# Antibody recognition of a HicB-like antitoxin

The target is a bacterial protein containing a HicB-like antitoxin domain, and the sequence used here may be only part of it.

Target sequence: MKSYNYPVTIKILYEKEAKEAPYIAYIPEFDVSSCGKTEEIAVKNVRQALEITIEEVKRKGNLEEFLQESGISVKKSLFSFPKIIIQPFPFYL

The site spans strands and helices. The strands offer hydrophobic surface at L13, I24 and Y26, along with acidic D31 and the backbone of S33. The helical side places V57 and F66 near acidic E65 and E69.

The binder is an antibody Fv, starting from: VH: EVQLVQSGAEVKKPGSSVKVSCKASGYTISFYRNHWVRQAPGQGLEWIGEILLLFGVIKYNQKFKDRATLTVDKSTSTAYMELSSLRSEDTAVYYCARSDLYTFANGMDVWGQGTLVTVSS VL: DIQMTQSPSSVSASVGDRVTITCKASQSKYFQPAWYQQKPGKSPKLLIYKGGILGSGVPSRFSDSGSGTDFTLTISSLQPEDFATYFCQQSRINTSTFGGGTKVEIK

Predicted structure:
Amino acid sequence: MKSYNYPVTIKILYEKEAKEAPYIAYIPEFDVSSCGKTEEIAVKNVRQALEITIEEVKRKGNLEEFLQESGISVKKSLFSFPKIIIQPFPFYL
Amino acid sequence: EVQLVQSGAEVKKPGSSVKVSCKASGYTISFYRNHWVRQAPGQGLEWIGEILLLFGVIKYNQKFKDRATLTVDKSTSTAYMELSSLRSEDTAVYYCARSDLYTFANGMDVWGQGTLVTVSS
Amino acid sequence: DIQMTQSPSSVSASVGDRVTITCKASQSKYFQPAWYQQKPGKSPKLLIYKGGILGSGVPSRFSDSGSGTDFTLTISSLQPEDFATYFCQQSRINTSTFGGGTKVEIK
């Protein structure tokens, strides 16, 4: 059994209009999102959404093609992951 | 309750631009993906793009990326599609539609009534 | 270069017939396509998504199947209200593509 740690980005916004679940989490690499009443719950839920998506792709589709579309390089079952860098960028308003 | 209502039909000259509006009611527009799809007379459906306002994500069909602009005004719950440099082959009914925010695999469950855009000289 | 090819482009059938519409992807897909019904002068209506979930108010005579690159929509017993054009839709992370459509005509 092979295990992979793909680095993903999780963007979190607070949206007060979503009263019961105002924390909205989004994973851009796979275009999945979820929400929660706390930031921690939103992160947990979006990770679960991604896990479900990957499992469905494994059962119904081509996992390697799906991963390549998200930026993972796949060659003869070897995976190469993109580097993710987060840098502060100043805005002047 | 849940509906999308589009602006009225337009007649445009080649080279001009058109901006079609799509007002959402019965739900919070920023929590859904907002799509634009067109259908030329007697033809099939053609996806133009989608906007996911909450995270600032906009996706375009490569065919339209240089001419189409998708925006959403959260305060009026209105999505907009602007298409520039119009040609006669842009004559079509333009639809807005929504799909679930949570996964890209969900279908477009609510559609606007369509807006006929006619491009003629 | 990913395309969705629908066939046939049209079909004539009688009430009660089993109708099958095929949608073929140019590459293997990781999700079943969604299916839409469109009647003349009307907006499309979602029929099926996620490989078998029926849209709101969609009768159970509609079903889908398929794997790899070949997908089908089946109407098990055609009704007069099923006269329409049907579209498949493939969703990917960064784009969405419709098939060319299949017009179902009732004799």

Heavy- and light-chain residues carry the prefixes H: and L:, and target residues carry none. Numbering is sequential along each chain and follows no antibody scheme. All structures and outcomes here are computed rather than measured, and real binding may differ.

Trial 1. H:F31→L edits a CDR-H1 phenylalanine that rests against E15, A18 and I24. The predicted effect on binding is strongly favorable, and this variant becomes the running best. Leucine keeps E15 and A18 but releases I24, while H:T28 reaches E17 and H:Y102 settles against S33. The smaller side chain may let the neighboring loops seat better.

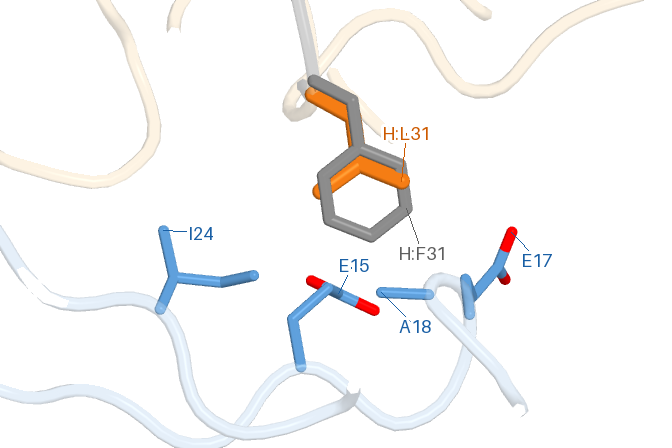
H:F31→L near E15, E17, A18 and I24, with the old side chain gray, the new one orange and target residues blue. In every panel, a dashed line is a polar contact in that particular model; the text follows the consensus of the predictions, so the two can differ.

Trial 2. H:L52→N + L:R92→S replaces a leucine lying against Y26 and an arginine salt-bridged to E69. Predicted binding after these edits is stronger, and both are carried forward. The asparagine only grazes Y26, the serine hydrogen-bonds to E69, and L:Y30 gains packing against V57 and E69. Removing bulk may make room for that tyrosine, though neither edit can be credited alone.

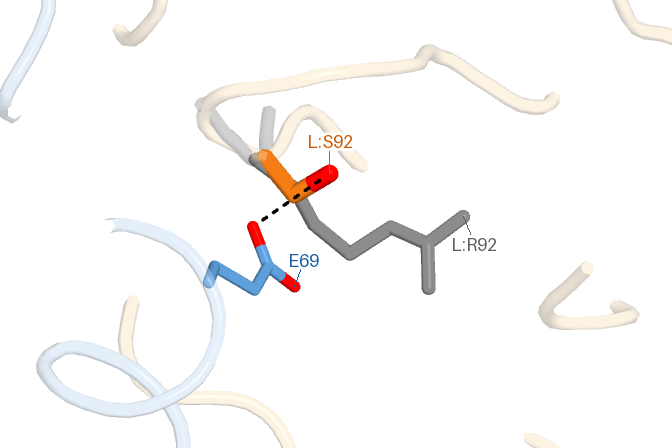
L:R92→S beside E69.

Trial 3. H:N52→D + L:I93→L alters the asparagine near Y26 and an isoleucine that contacts F30, F66, E69 and S70. The pair pushes predicted binding sharply downward and is dropped. Leucine retains those partners, but aspartate finds no stable contact. The binder shifts, losing hydrogen bonds from H:R33 and H:Y102 to the backbone of D31 and S33, respectively. Added negative charge may suit this acidic site poorly.

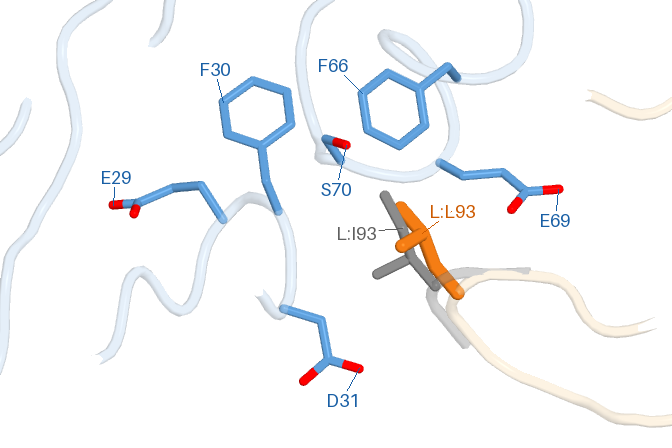
L:I93→L with F30, F66, E69 and S70.

Trial 4. H:L54→V shortens a CDR-H2 side chain that covers L13 and I24. With this edit, the binder is predicted to hold the target less firmly, so leucine stays. Valine touches the same residues, while H:F55 gains A25 and L:I93 loses F30. A shorter, β-branched side chain probably fits the patch less well.

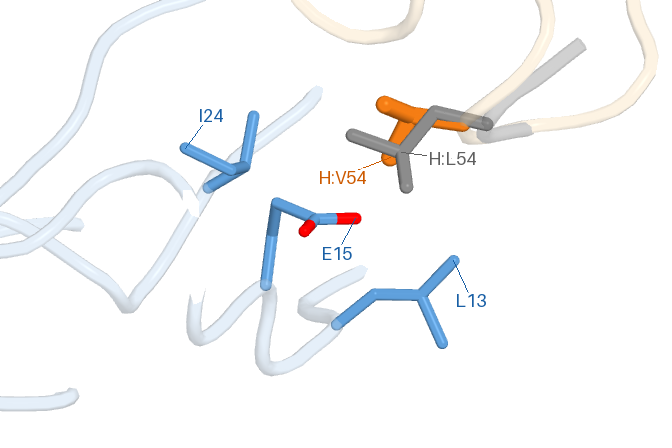
H:L54→V beside L13, E15 and I24.

Trial 5. H:R33→K replaces an arginine that forms a salt bridge with D31 and a hydrogen bond to its backbone. If we introduce it, we expect roughly steady binding, and the running best is unchanged. Lysine keeps the salt bridge, but the hydrogen bond goes, as does the one between H:Y102 and S33. Positive charge may be the main requirement here.

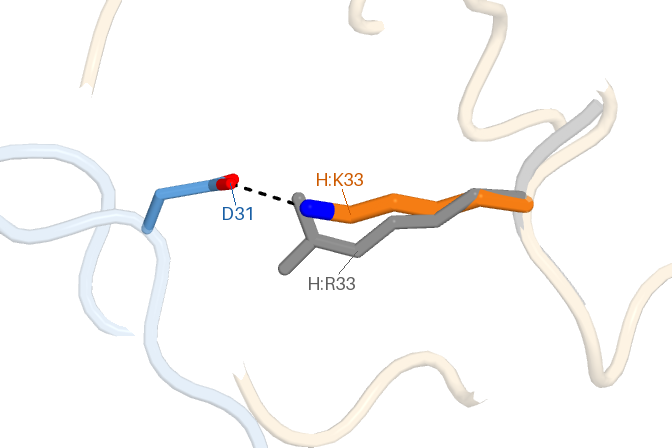
H:R33→K beside D31.

Trial 6. H:F104→H + L:I93→L changes a CDR-H3 ring resting on F66 and the isoleucine against F30, F66, E69 and S70. The computed effect on binding is favorable, and both edits join the running best. Histidine hydrogen-bonds to the backbone of D31, leucine preserves the packing, and L:K29 pairs backbone to backbone with N62. The new polar contacts plausibly help, although the edits are not separated. Since L:L93 is tolerated here, H:D52 is the likelier liability in trial 3.

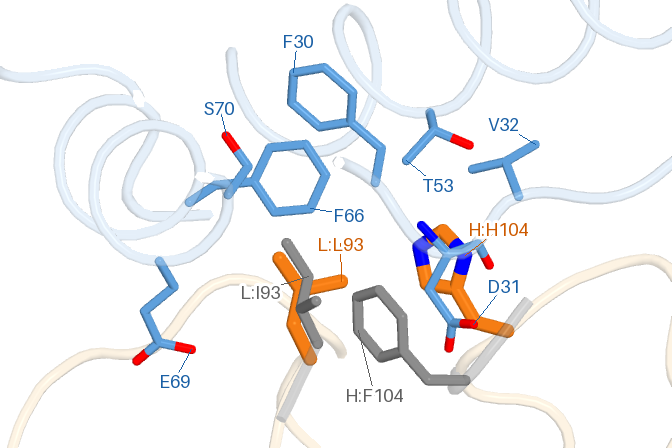
H:F104→H + L:I93→L with F30, D31, F66, E69 and S70.

Trial 7. H:T28→Y + H:L101→H edits a threonine against E17 and a leucine that skims I24 and S33. Modelled binding after the pair is weaker, and neither is kept. Tyrosine still meets E17, and histidine adds hydrogen bonds to S33. The contacts do not explain the decline.

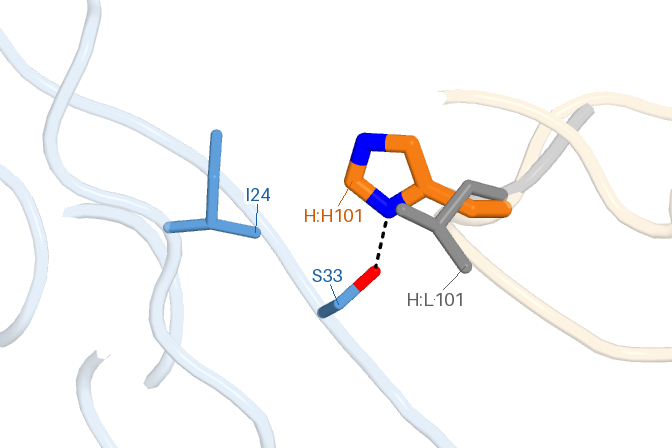
H:L101→H beside I24 and S33.

Trial 8. L:S28→V + L:N94→Q changes residues in marginal contact with N62 and E69, respectively. The edits push expected binding downward and are set aside. Valine packs against N62 and glutamine remains peripheral, while L:K29 loses its backbone pairing with N62 and its salt bridges to E65 and E69. Those losses may outweigh new hydrogen bonds from CDR-L3 to E69.

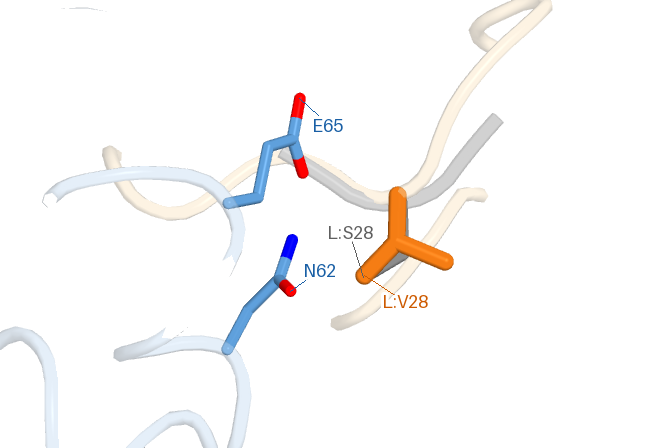
L:S28→V near N62 and E65.

Trial 9. L:K29→L + L:L93→I replaces that salt-bridging lysine and the leucine against F30, F66, E69 and S70. With these edits, the modelled binder holds the target less firmly, and the running best stands. Isoleucine keeps the packing, and L:L29 makes a backbone hydrogen bond to N62 but cannot form salt bridges. Lost charge pairing is a likely contributor.

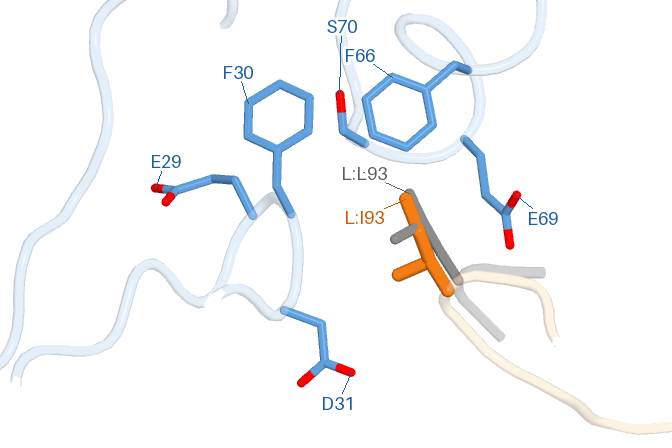
L:L93→I with F30, F66, E69 and S70.

Trial 10. L:Y30→L + L:F31→M removes adjacent CDR-L1 rings. Both lie against V57 and F66, and the tyrosine also contacts E65 and hydrogen-bonds to E69. If we introduce the pair, the prediction is looser binding, so both rings stay. Leucine offers only a backbone hydrogen bond to N62, and methionine scarcely reaches T53 and V57. Aliphatic side chains seem to cover this helical surface less well.

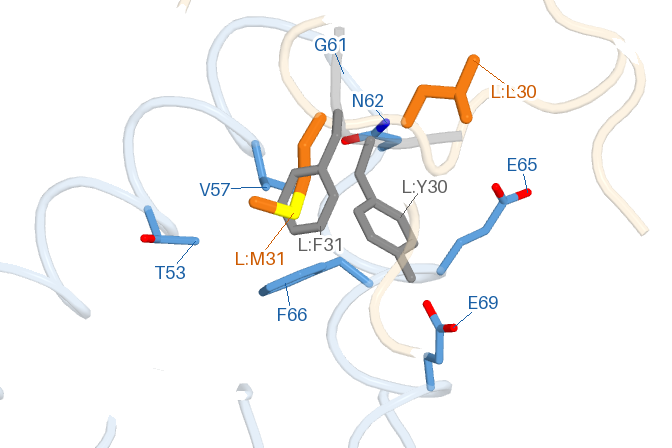
L:Y30→L + L:F31→M with T53, V57, N62, F66 and E69.

Trial 11. L:Y30→V + L:S92→H changes the same tyrosine and a serine that now only brushes E69. The predicted effect on binding is strongly unfavorable, and the pair is discarded. Histidine packs against E69 and hydrogen-bonds to it, but valine merely grazes K60, and H:R33 loses its hydrogen bond to D31. Losing the ring probably matters, though histidine may add to the cost.

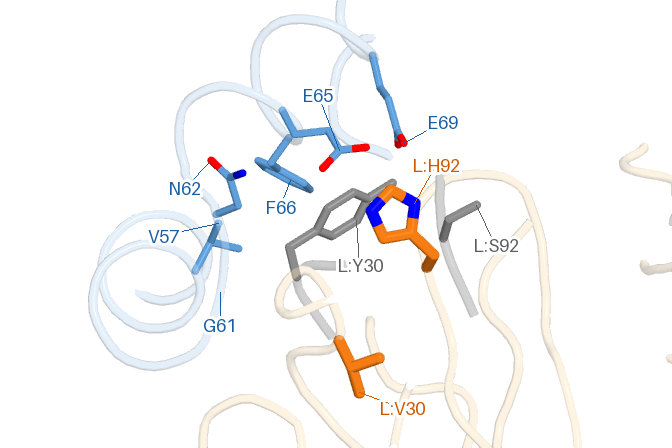
L:Y30→V + L:S92→H with V57, E65, F66 and E69.

Trial 12. H:V57→K edits a CDR-H2 valine that sits against Y26. Computed binding after this edit is weaker, so valine remains. Lysine makes only glancing contact with Y26 and P28. Despite the acidic residues elsewhere, this spot appears to prefer compact nonpolar packing.

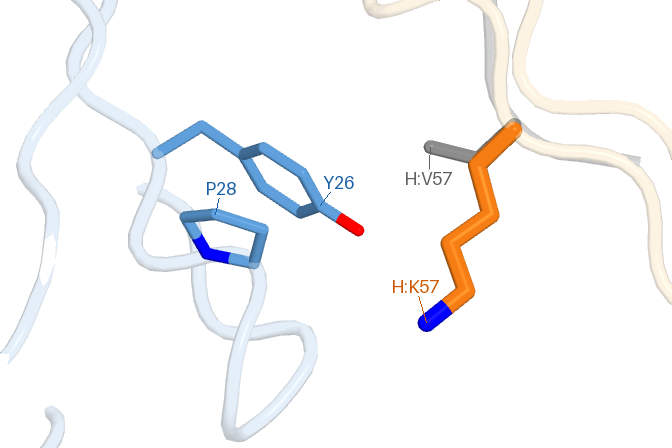
H:V57→K beside Y26 and P28.

Trial 13. H:F55→V replaces a ring spanning K11, L13, I24 and Y26. The edit drives predicted binding steeply downward and is not kept. Valine reaches only L13 and Y26, and neighboring H:L54 loses L13. The breadth of phenylalanine seems to hold this hydrophobic cluster together.

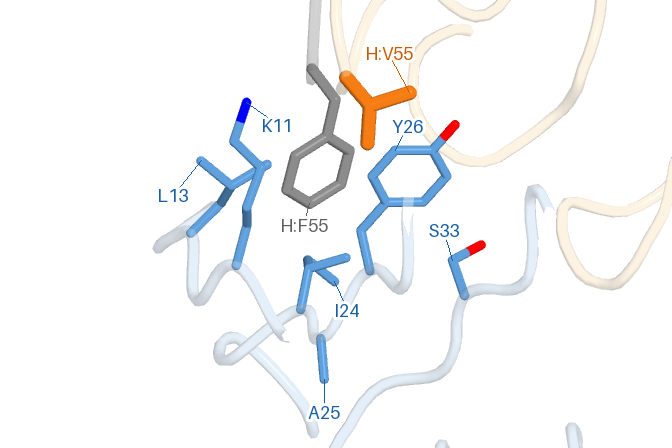
H:F55→V with K11, L13, I24 and Y26.

Trial 14. L:Y30→I + L:L93→I changes the tyrosine and leucine that both contact F66 and E69. With this pair, the binder is expected to hold the target less firmly, and the running best stands. L:I93 maintains its packing, but L:I30 only skirts K60 and N62, and L:F31 loses V57. Reduced coverage of the helices is again the likely cost.

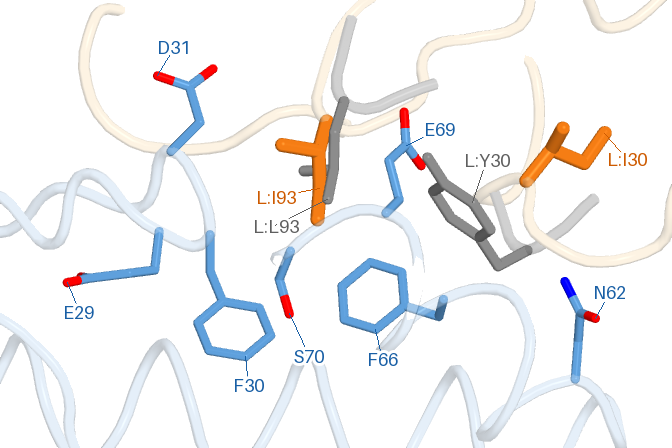
L:Y30→I + L:L93→I with F30, N62, F66, E69 and S70.

Trial 15. L:Y30→D changes only the tyrosine lying across V57, E65, F66 and E69. If we introduce it, we expect looser binding, so tyrosine is retained. Aspartate has just faint contact with V57, K60 and N62. Charge repulsion may contribute, but every variant with a neutral replacement also falls behind, which points to the missing ring.

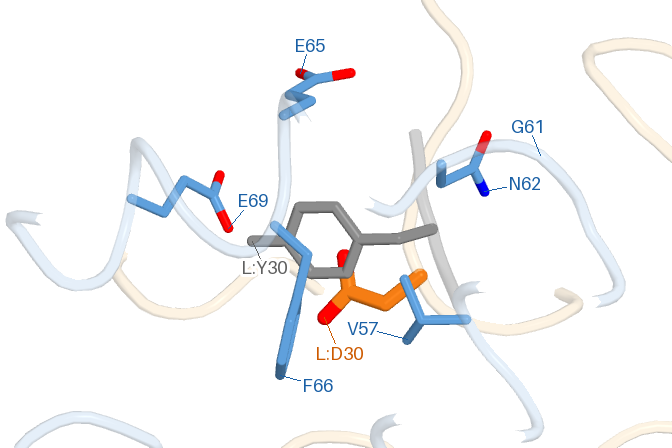
L:Y30→D with V57, N62, E65, F66 and E69.

Trial 16. H:L54→W + H:V57→W enlarges the leucine on L13 and I24 and the valine on Y26. The modelled effect on binding is strongly unfavorable, and neither edit is kept. H:W54 adds contact with E15, but H:W57 hardly meets Y26, and L:L93 loses F30. The added bulk may disturb how the binder sits, and either edit could be responsible.

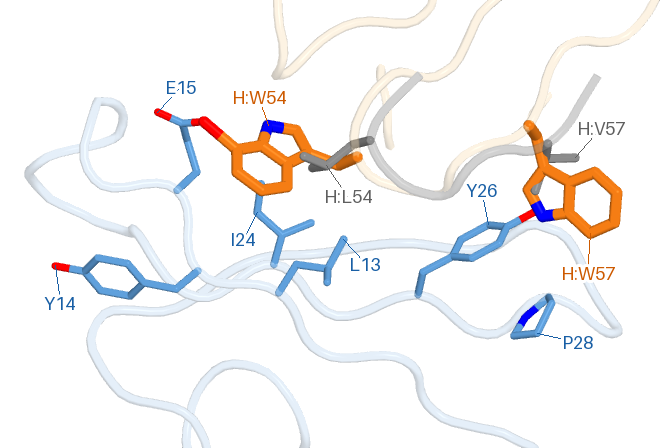
H:L54→W + H:V57→W with L13, E15, I24 and Y26.

The best design overall comes from trial 6 and carries H:F31→L + H:L52→N + H:F104→H + L:R92→S + L:I93→L. Its predicted binding is far better than that of the start, with moderate confidence in the modelled interface.

Final sequences: VH: EVQLVQSGAEVKKPGSSVKVSCKASGYTISLYRNHWVRQAPGQGLEWIGEINLLFGVIKYNQKFKDRATLTVDKSTSTAYMELSSLRSEDTAVYYCARSDLYTHANGMDVWGQGTLVTVSS VL: DIQMTQSPSSVSASVGDRVTITCKASQSKYFQPAWYQQKPGKSPKLLIYKGGILGSGVPSRFSDSGSGTDFTLTISSLQPEDFATYFCQQSSLNTSTFGGGTKVEIK

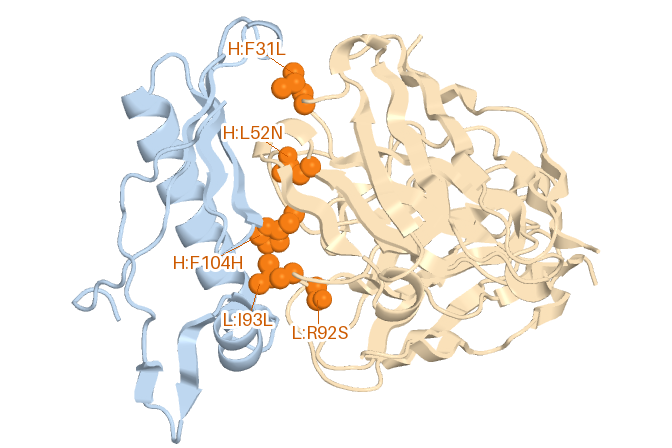
The final complex, with the target pale blue, the binder pale orange and side chains that differ from the start as orange spheres.

On the strands, the predictions favor a broad aromatic side chain at H:55, flanked by leucine at H:54 and compact valine at H:57, to cover L13, I24 and Y26. Nearby, leucine is preferred to phenylalanine at H:31. Either arginine or lysine at H:33 can pair with D31, while H:Y102 and H:H104 hydrogen-bond to the target backbone. On the helices, the favored arrangement has tyrosine at L:30 and phenylalanine at L:31 over V57 and F66, lysine at L:29 facing E65 and E69, and an aliphatic side chain at L:93.

The predictions argue against shrinking H:L54 or H:F55, placing lysine at H:57, or removing the ring of L:Y30. Paired edits also caution, less directly, against aspartate at H:52, tryptophans at H:54 and H:57, and loss of the charge at L:29.